Swaps in an antibody Fv modeled against a phage tail assembly protein

The target is a phage tail assembly protein from Nitrosomonadales, possibly a single domain of it: MAFKLAVSETYPHAVIVQLPGEKTPRKLELDFYRLSQAQLTDLSARSRAGEIDDKQFGREVVAGWSGKAVTDEAGDAIEFSASALEQLLEVYPVPASIVTAFYESIGGAKQKN

The starting Fv, numbered sequentially along each chain, is: VH: EVQLVESGGGLVQPGGSLRLSCAASGLTLSKESMRWVRQAPGKGLEWVSLISKDGSTSYADSVKGRFIISRHNSKNILYLQMNSLRAEDTAVYFCARLNIGKFKNVWGQGTAVTVSA VL: DIQLTQSPSFLSASVGDRVTITCRASQGISKYLAWYQQKPGRAPKLLIYAADRLHSGVPSRFSGSGSGTVFTLTISSLQPEDFATYYCQQYYEDPLTFGQGTKLEIK

A model of the two together, with the target as the first chain:
Amino acid sequence: MAFKLAVSETYPHAVIVQLPGEKTPRKLELDFYRLSQAQLTDLSARSRAGEIDDKQFGREVVAGWSGKAVTDEAGDAIEFSASALEQLLEVYPVPASIVTAFYESIGGAKQKN
Amino acid sequence: EVQLVESGGGLVQPGGSLRLSCAASGLTLSKESMRWVRQAPGKGLEWVSLISKDGSTSYADSVKGRFIISRHNSKNILYLQMNSLRAEDTAVYFCARLNIGKFKNVWGQGTAVTVSA
Amino acid sequence: DIQLTQSPSFLSASVGDRVTITCRASQGISKYLAWYQQKPGRAPKLLIYAADRLHSGVPSRFSGSGSGTVFTLTISSLQPEDFATYYCQQYYEDPLTFGQGTKLEIK
Repeated sequence: MAFKLAVSETYPHAVIVQLPGEKTPRKLELDFYRLSQAQLTDLSARSRAGEIDDKQFGREVVAGWSGKAVTDEAGDAIEFSASALEQLLEVYPVPASIVTAFYESIGGAKQKN
Repeated sequence: EVQLVESGGGLVQPGGSLRLSCAASGLTLSKESMRWVRQAPGKGLEWVSLISKDGSTSYADSVKGRFIISRHNSKNILYLQMNSLRAEDTAVYFCARLNIGKFKNVWGQGTAVTVSA
Repeated sequence: DIQLTQSPSFLSASVGDRVTITCRASQGISKYLAWYQQKPGRAPKLLIYAADRLHSGVPSRFSGSGSGTVFTLTISSLQPEDFATYYCQQYYEDPLTFGQGTKLEIK
């Protein structure tokens, strides 16, 4: 089977979030952008240099979510939007959890710390 | 590569109807929030309508009740049914994916609609 | 709805000039601001996203800055092909809205 050069622009991945005071980690199903080699190199360099924090990292890699991946207190789905993403990124430790999950999703811990 | 191609524009009399189509390739419309944006001659860009990933729809006040956005998932085509057309609806109509765009917003080339007696 | 106001609405400049266009939002939108270039008869072309990130294939003379409510687009050395209309667009929340445009003309 031939390798098709055209690949999807995004892909789903689970982010495991350990909230303070909870015993069981929560699962957050997000869609990540499929970054090119050049984009990944740039993102990683800026992150290592401290030029972007984990919230900004999240803004740059999260493409969306579907269904009831994120809900309000009543259990109703919150549709993906920039404002909804900002609310999600305010939840400690969601930004750091996204960073960890993103590097897991691309096949390695090459960019740990 | 993602591509959007609009069709269905033309000359129509006030009160008439027209259906615009937007054929998509390189993306799956049912997994996207898609929009129609228009531009009257010599004017700026104006949002017209949205169909969200979950199928919910919204409209600018100026077209509410007259325009219907829809999509055909298996054909991967976005539609805009325009009814009760007015001279003020004269514009080039673009279909677009205007993501929280880390790297790809996509516009079609537009289709011209002229509403004239 | 989030209103975007561009200034100036019209700008006359010479090749080689440095030009700056400002976009002001009616409420905070963090960095969820895009800049487009549009030439007559053409679809808008994305230049900048996330307020300051250059879109692929866009010349490095284009740059953006800002966060919150005030944003700028700068062209460091104007070229003949840069004479166009420029729009800002917010994507913080729906409806996605546009600035009224800035027409950049040759002096």

Every structure here, and every gain, loss or lack of change in binding, is a computational estimate rather than a measurement.

Trial 1 makes the heavy-chain swap K102L in CDR-H3. Modeling suggests that the binder loses affinity relative to the starting design, which remains the baseline. Heavy-chain Lys102 rests against Tyr33, on a strand of the target, whereas the leucine variant cannot be placed on the target with confidence. Leucine is shorter, branched and uncharged, so lysine's reach, flexibility or charge may matter here.

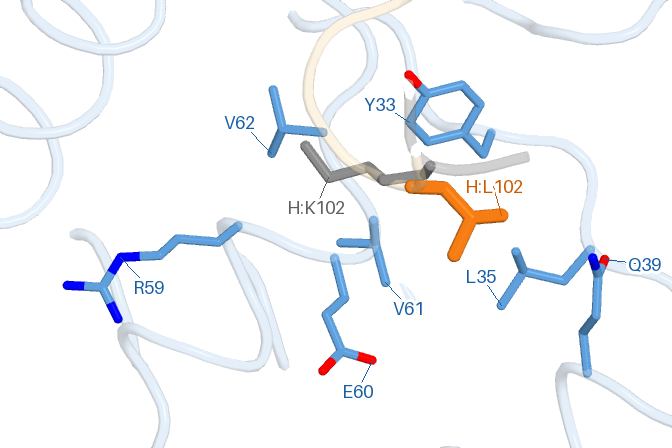
Heavy-chain K102L near target Tyr33, Gln39 and Glu60, with the old side chain gray, the new one orange and target residues blue. In every panel, a dashed line is a polar contact in that particular model; the discussion ignores those that don't recur across predictions.

Trial 2 combines heavy-chain K53V and K102V with light-chain Y92I, and predicted binding is weaker than that of the baseline. The swaps are dropped. In the baseline, heavy-chain Lys53 in CDR-H2 only grazes target Trp65 and Ser66, and Lys102 lies on target Tyr33. Light-chain Tyr92 in CDR-L3 sits against target Ala82 and Ser83, with a hydrogen bond between its backbone and that of Ser83. The variant has no reliable binding mode. Two positive charges and an aromatic ring give way to branched hydrocarbon side chains at once, so no single swap can be blamed.

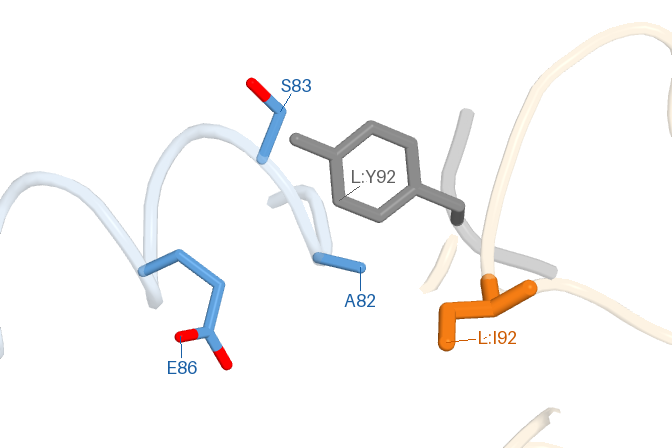
Light-chain Y92I beside target Ala82, Ser83 and Glu86.

In trial 3, with heavy-chain K104R in CDR-H3, the modeled hold on the target tightens. Lys104 hardly reaches target Glu9, a loop residue already paired with heavy-chain Arg97. Arg104 forms a salt bridge with Glu9 and also leans on target Tyr33. The charge is the same, so the gain probably comes from arginine's longer reach and its flat guanidinium group, which suits both a carboxylate and an aromatic ring. This variant becomes the baseline.

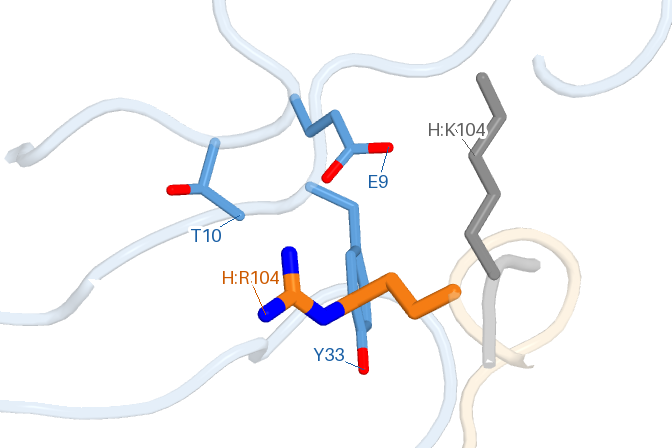
Heavy-chain K104R with target Glu9, Thr10 and Tyr33.

Trial 4 tries light-chain Y92F, and the predicted effect on binding is roughly neutral. In the current baseline, Tyr92 packs against target Ala82 and Ser83 and makes backbone hydrogen bonds with both. Phe92 keeps these interactions with Ser83 but not with Ala82. The tyrosine hydroxyl appears dispensable, as fits a contact made through ring and backbone. The baseline keeps its tyrosine.

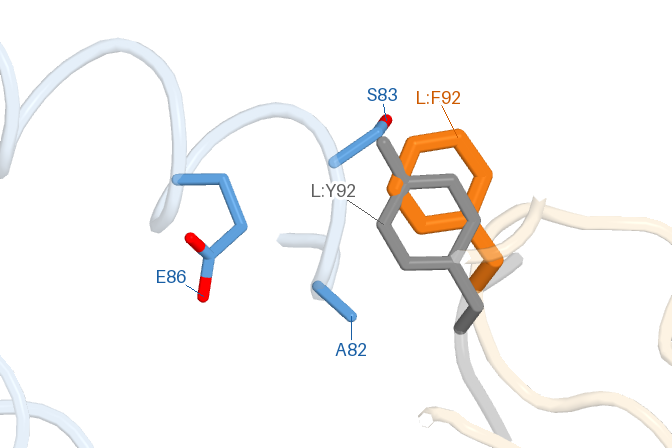
Light-chain Y92F next to target Ala82, Ser83 and Glu86.

When heavy-chain S56N in CDR-H2 is modeled in trial 5, the complex is stabilized. Ser56 only brushes Glu79, in a target loop, while Asn56 lies against it and forms a hydrogen bond. The longer amide side chain plausibly spans a gap that serine cannot, offering the carboxylate a donor. Nearby, heavy-chain Asp54 gains a hydrogen bond to the backbone of target Gly67, so part of the benefit may be indirect. S56N joins K104R in the baseline.

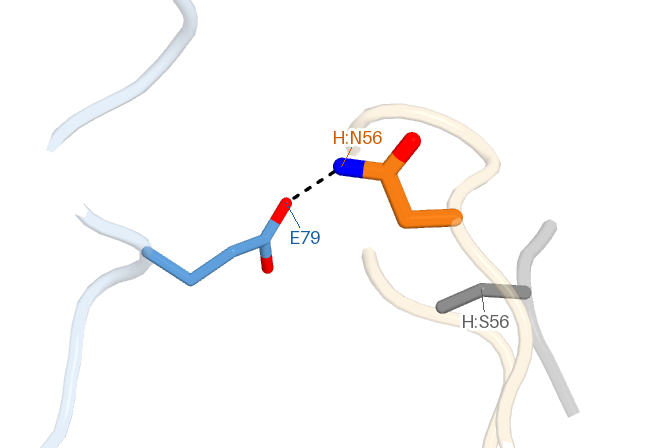
Heavy-chain S56N with target Glu79.

Trial 6 brings together heavy-chain D54Y, N56Y and K102D. Modeling suggests a large loss of affinity, and the baseline stands. Before the swaps, Asp54 touches target Ser66 and bonds to the Gly67 backbone, though it sits close to the like charge of target Glu79. Asn56 bonds to that glutamate, and Lys102 contacts target Tyr33. Afterward, no dependable pose emerges. Two bulky rings may crowd CDR-H2, and reversing the charge at 102 may suit this acidic surface poorly, but the trial cannot separate these explanations.

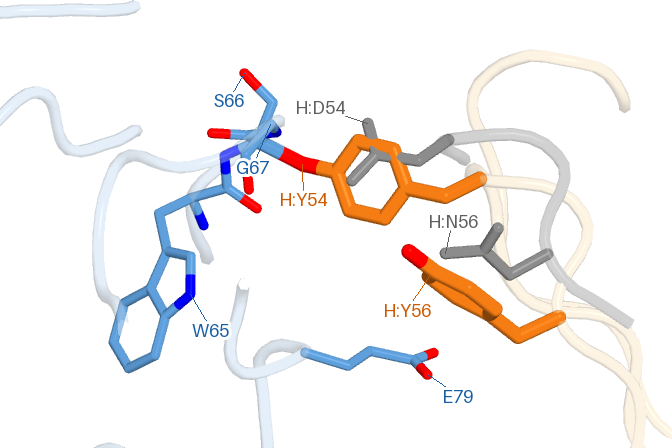
Heavy-chain D54Y and N56Y near target Trp65, Ser66, Gly67 and Glu79.

Trial 7 assesses heavy-chain K102R and R104G with light-chain Y92R, and computed binding is far weaker than that of the baseline. The variant's placement is uncertain, and it is set aside. Glycine has no side chain to maintain the contacts of Arg104 with target Glu9 and Tyr33, and Y92R removes the ring beside target Ala82 and Ser83. Either could be costly. K102R preserves the charge next to target Tyr33, but its own effect is hidden by the other swaps.

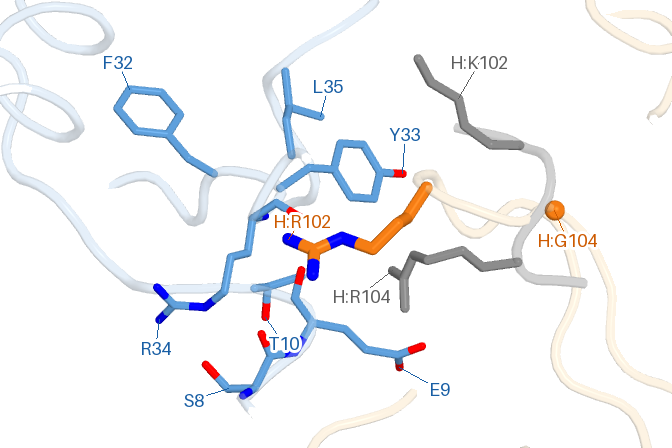
Heavy-chain K102R and R104G, laid onto the earlier design's pose, near target Glu9, Thr10 and Tyr33.

In trial 8, with heavy-chain L98D in CDR-H3, the predicted hold loosens. Neither leucine nor aspartate makes a lasting contact with the target, and the changes appear elsewhere. Heavy-chain Ile100 loses its packing on target Ala82, Lys102 leaves target Tyr33, and light-chain Tyr92 loses its backbone bond to target Ala82. Heavy-chain Phe103 gains contact with target Tyr33 and light-chain Arg53 gains a salt bridge to target Asp42, apparently without compensating. Leu98 may help shape the loop in a way that a small charged residue cannot, and it stays in the baseline.

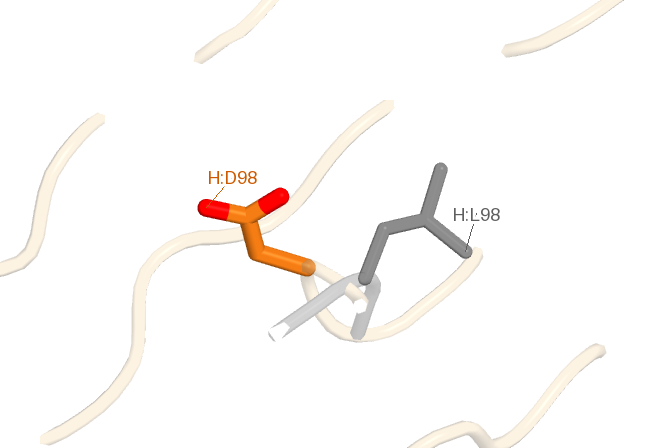
Heavy-chain L98D, with no target residue close enough to be drawn.

Trial 9 returns to light-chain Y92F, now with heavy-chain Asn56 present, and the computed effect is again about neutral. Phe92 packs against both target Ala82 and Ser83, keeping the backbone bond to Ser83 but not the one to Ala82. Heavy-chain Lys102 also slips off target Tyr33 at no evident cost, so that contact alone probably does not explain trial 1. The baseline is unchanged.

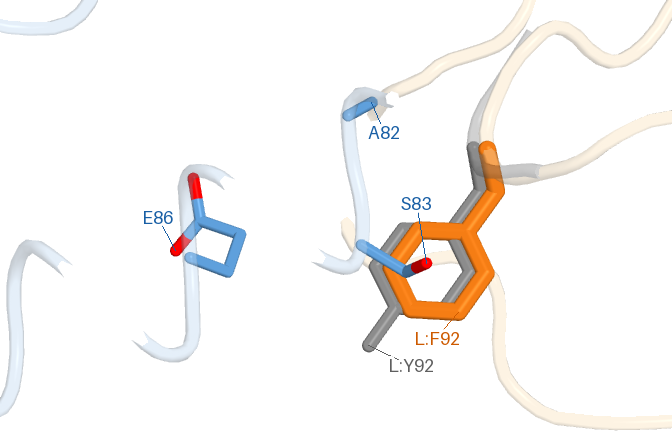
Light-chain Y92F with target Ala82, Ser83 and Glu86.

When light-chain Y92Q is modeled in trial 10, the complex is greatly destabilized. Tyr92 holds target Ala82 and Ser83 through packing and backbone bonds, while the glutamine variant settles into no trustworthy pose and is discarded. Glutamine could in principle make the same backbone bonds. Since phenylalanine is tolerated, the likely requirement is an aromatic ring, whose broad face lies against the target helix and may hold the backbone in position.

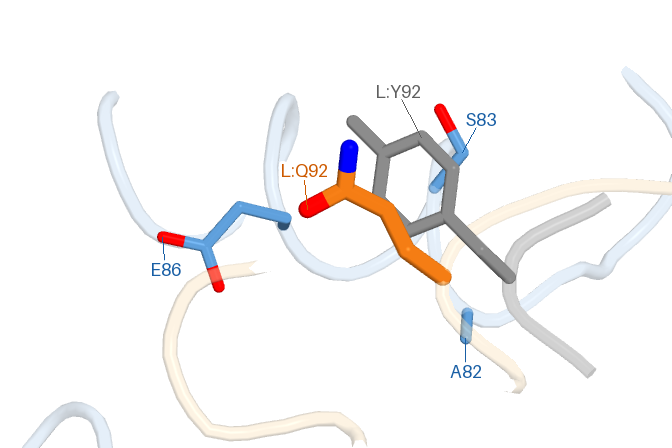
Light-chain Y92Q beside target Ala82, Ser83 and Glu86.

Trial 11 makes light-chain E93D in CDR-L3, and modeling suggests that the binder roughly retains its affinity. Glu93 has only marginal contact with target Ser83, and the shorter Asp93 forms a hydrogen bond to it. Meanwhile, heavy-chain Ser52 loses its hydrogen bond to target Glu79. The gain and loss may cancel, and the swap is not carried forward.

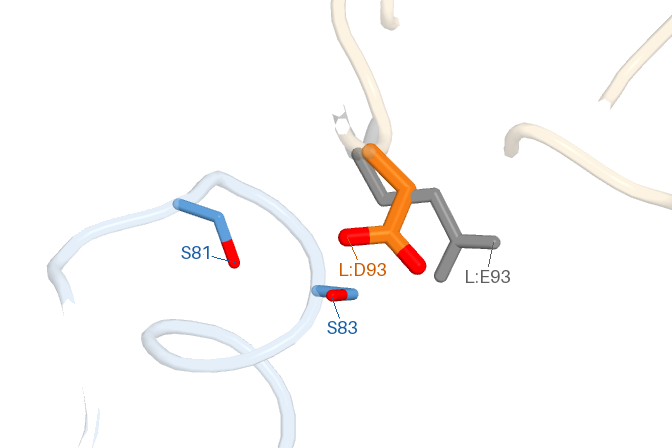
Light-chain E93D with target Ser81 and Ser83.

Trial 12 assesses light-chain Y32G in CDR-L1, and predicted binding is much weaker than that of the baseline. Tyr32 lies against Ala82 and Glu86 on the target helix and hydrogen-bonds to Glu86. With glycine, the model cannot position the Fv reliably. The swap removes both ring and hydroxyl and may make the loop more flexible, so their separate contributions are unknown. Tyr32 stays.

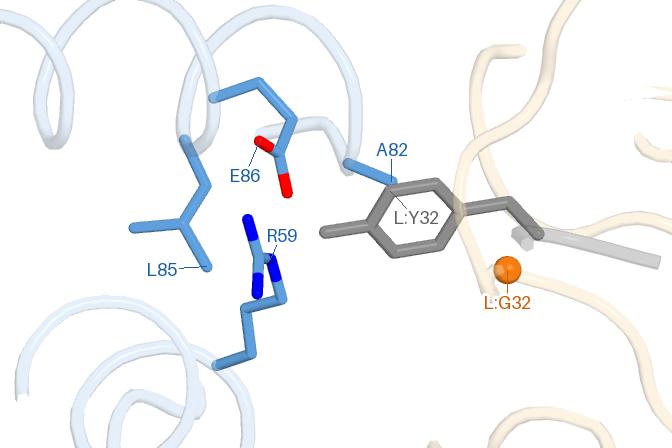
Light-chain Y32G near target Arg59, Ala82, Leu85 and Glu86.

In trial 13, with light-chain R53T in CDR-L2, the modeled hold is essentially unchanged. Arg53 forms a salt bridge with target Glu60 but also lies near the like charge of target Arg46. Thr53 makes no persistent contact. Attraction and repulsion probably disappear together, which suggests that a salt bridge in such mixed surroundings is worth little. The baseline retains arginine.

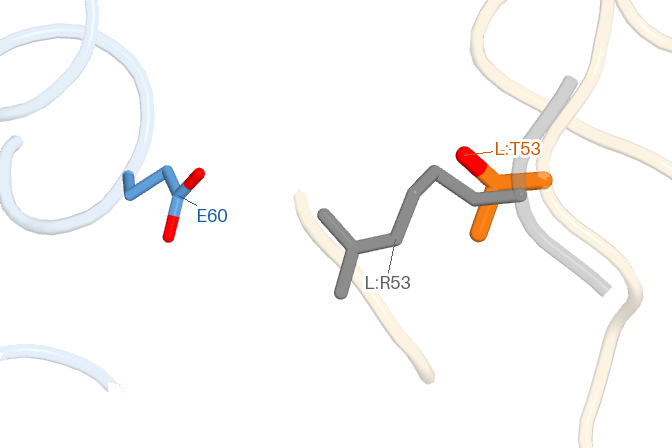
Light-chain R53T with target Glu60.

Trial 14 combines heavy-chain D54Y and F103S with light-chain Y92N, and the predicted effect is strongly negative. No convincing pose is found, and the baseline holds. The swaps replace Asp54, which contacts target Ser66 and Gly67; Phe103 in CDR-H3, which only skims target Gln39; and Tyr92, which lies on target Ala82 and Ser83. Losing the ring at 92 might be enough, judging by trial 10. D54Y appears in both this trial and trial 6, but its effect is isolated in neither.

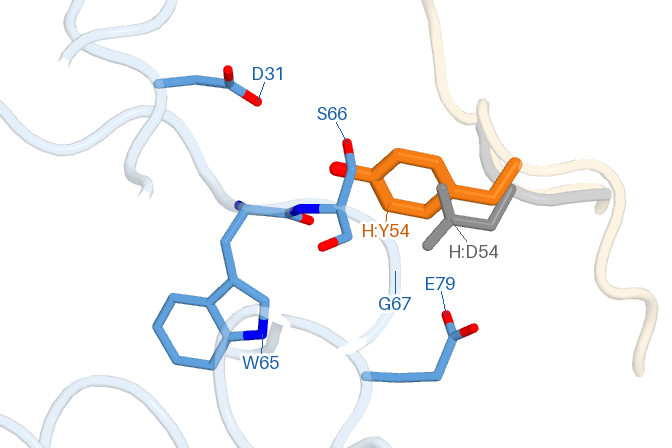
Heavy-chain D54Y, laid onto the earlier design's pose, near target Asp31, Trp65, Ser66, Gly67 and Glu79.

When heavy-chain K53L is modeled in trial 15, the complex is sharply destabilized. Although Lys53 hardly touches the target in the starting design, in the current baseline it forms a salt bridge with Asp31 on a target strand and rests against target Ser66. The leucine variant yields no well-defined complex and is dropped. Leucine cannot pair with a carboxylate, so the lost charge is a likely cause, consistent with the decline when valine occupies this position in trial 2.

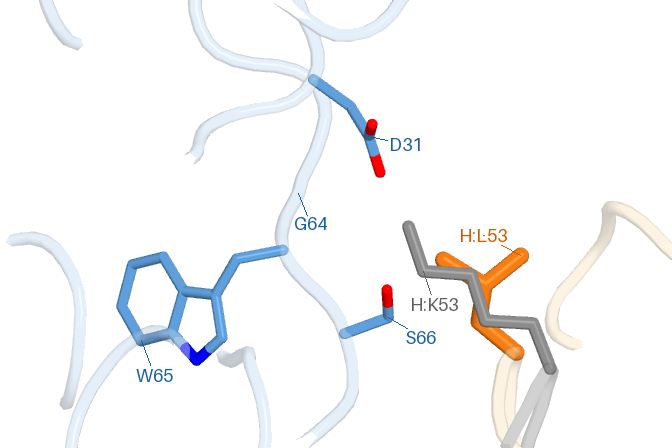
Heavy-chain K53L with target Asp31, Gly64, Trp65 and Ser66.

Trial 16 combines heavy-chain N105D in CDR-H3 with light-chain Y92F and D94N in CDR-L3. Modeling suggests that the binder gains affinity, and all three swaps enter the baseline. Phe92 preserves the packing and backbone bonds of Tyr92 with target Ala82 and Ser83. Heavy-chain 105 and light-chain 94 have no stable target contact before or after. At target Tyr33, heavy-chain Phe103 gains packing as Lys102 loses it. These contacts do not clearly explain the gain. Because Y92F alone is neutral, the two charge changes may act indirectly, but no single swap can be credited.

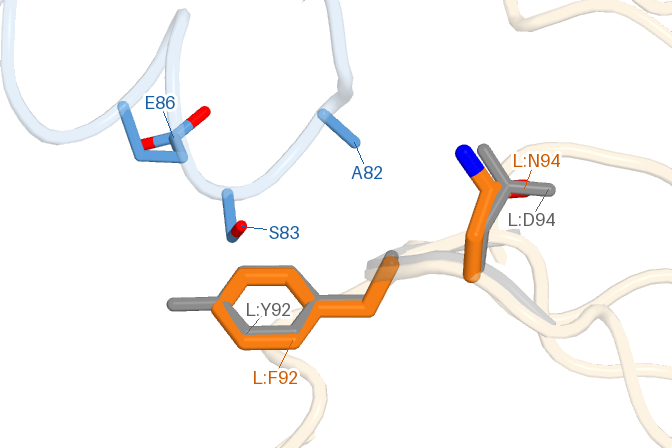
Light-chain Y92F and D94N, with target Ala82, Ser83 and Glu86.

The best design overall is the trial 16 variant, carrying heavy-chain S56N, K104R and N105D and light-chain Y92F and D94N. It is predicted to bind far better than the starting design, with moderate confidence in the modeled interface.

Its sequence is: VH: EVQLVESGGGLVQPGGSLRLSCAASGLTLSKESMRWVRQAPGKGLEWVSLISKDGNTSYADSVKGRFIISRHNSKNILYLQMNSLRAEDTAVYFCARLNIGKFRDVWGQGTAVTVSA VL: DIQLTQSPSFLSASVGDRVTITCRASQGISKYLAWYQQKPGRAPKLLIYAADRLHSGVPSRFSGSGSGTVFTLTISSLQPEDFATYYCQQYFENPLTFGQGTKLEIK

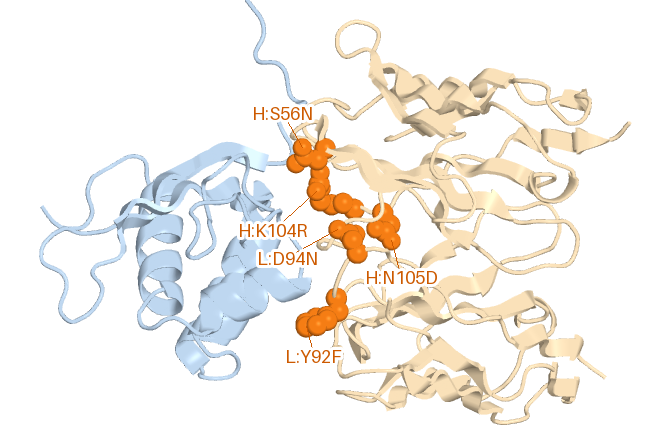
The whole final complex, with the target pale blue, the binder pale orange and side chains that differ from the start as orange spheres.

Against this target, the predictions favor long, positively charged side chains facing Glu9 and Asp31. Heavy-chain Arg97 and Arg104 pair with the first, and Lys53 with the second. Target Tyr33 takes packing from heavy-chain Arg104 and Phe103 and a backbone hydrogen bond from Gly101. The target loops around Gly67 and Glu79 suit small polar residues, such as heavy-chain Ser52 and Asp54. Asparagine is favored over serine at heavy-chain 56, although its bond to target Glu79 is not evident in the final model.

At the target helix bearing Ala82, Ser83 and Glu86, the predictions favor aromatic rings: tyrosine at light-chain 32 and either tyrosine or phenylalanine at light-chain 92, with heavy-chain Ile100 covering target Phe80 and Ala82. Light-chain 53 and 93 each tolerate the one alternative tried. The models argue against removing either light-chain ring, replacing heavy-chain Lys53 or Lys102 with leucine, or putting aspartate in place of heavy-chain Leu98, even though that residue has no lasting contact with the target.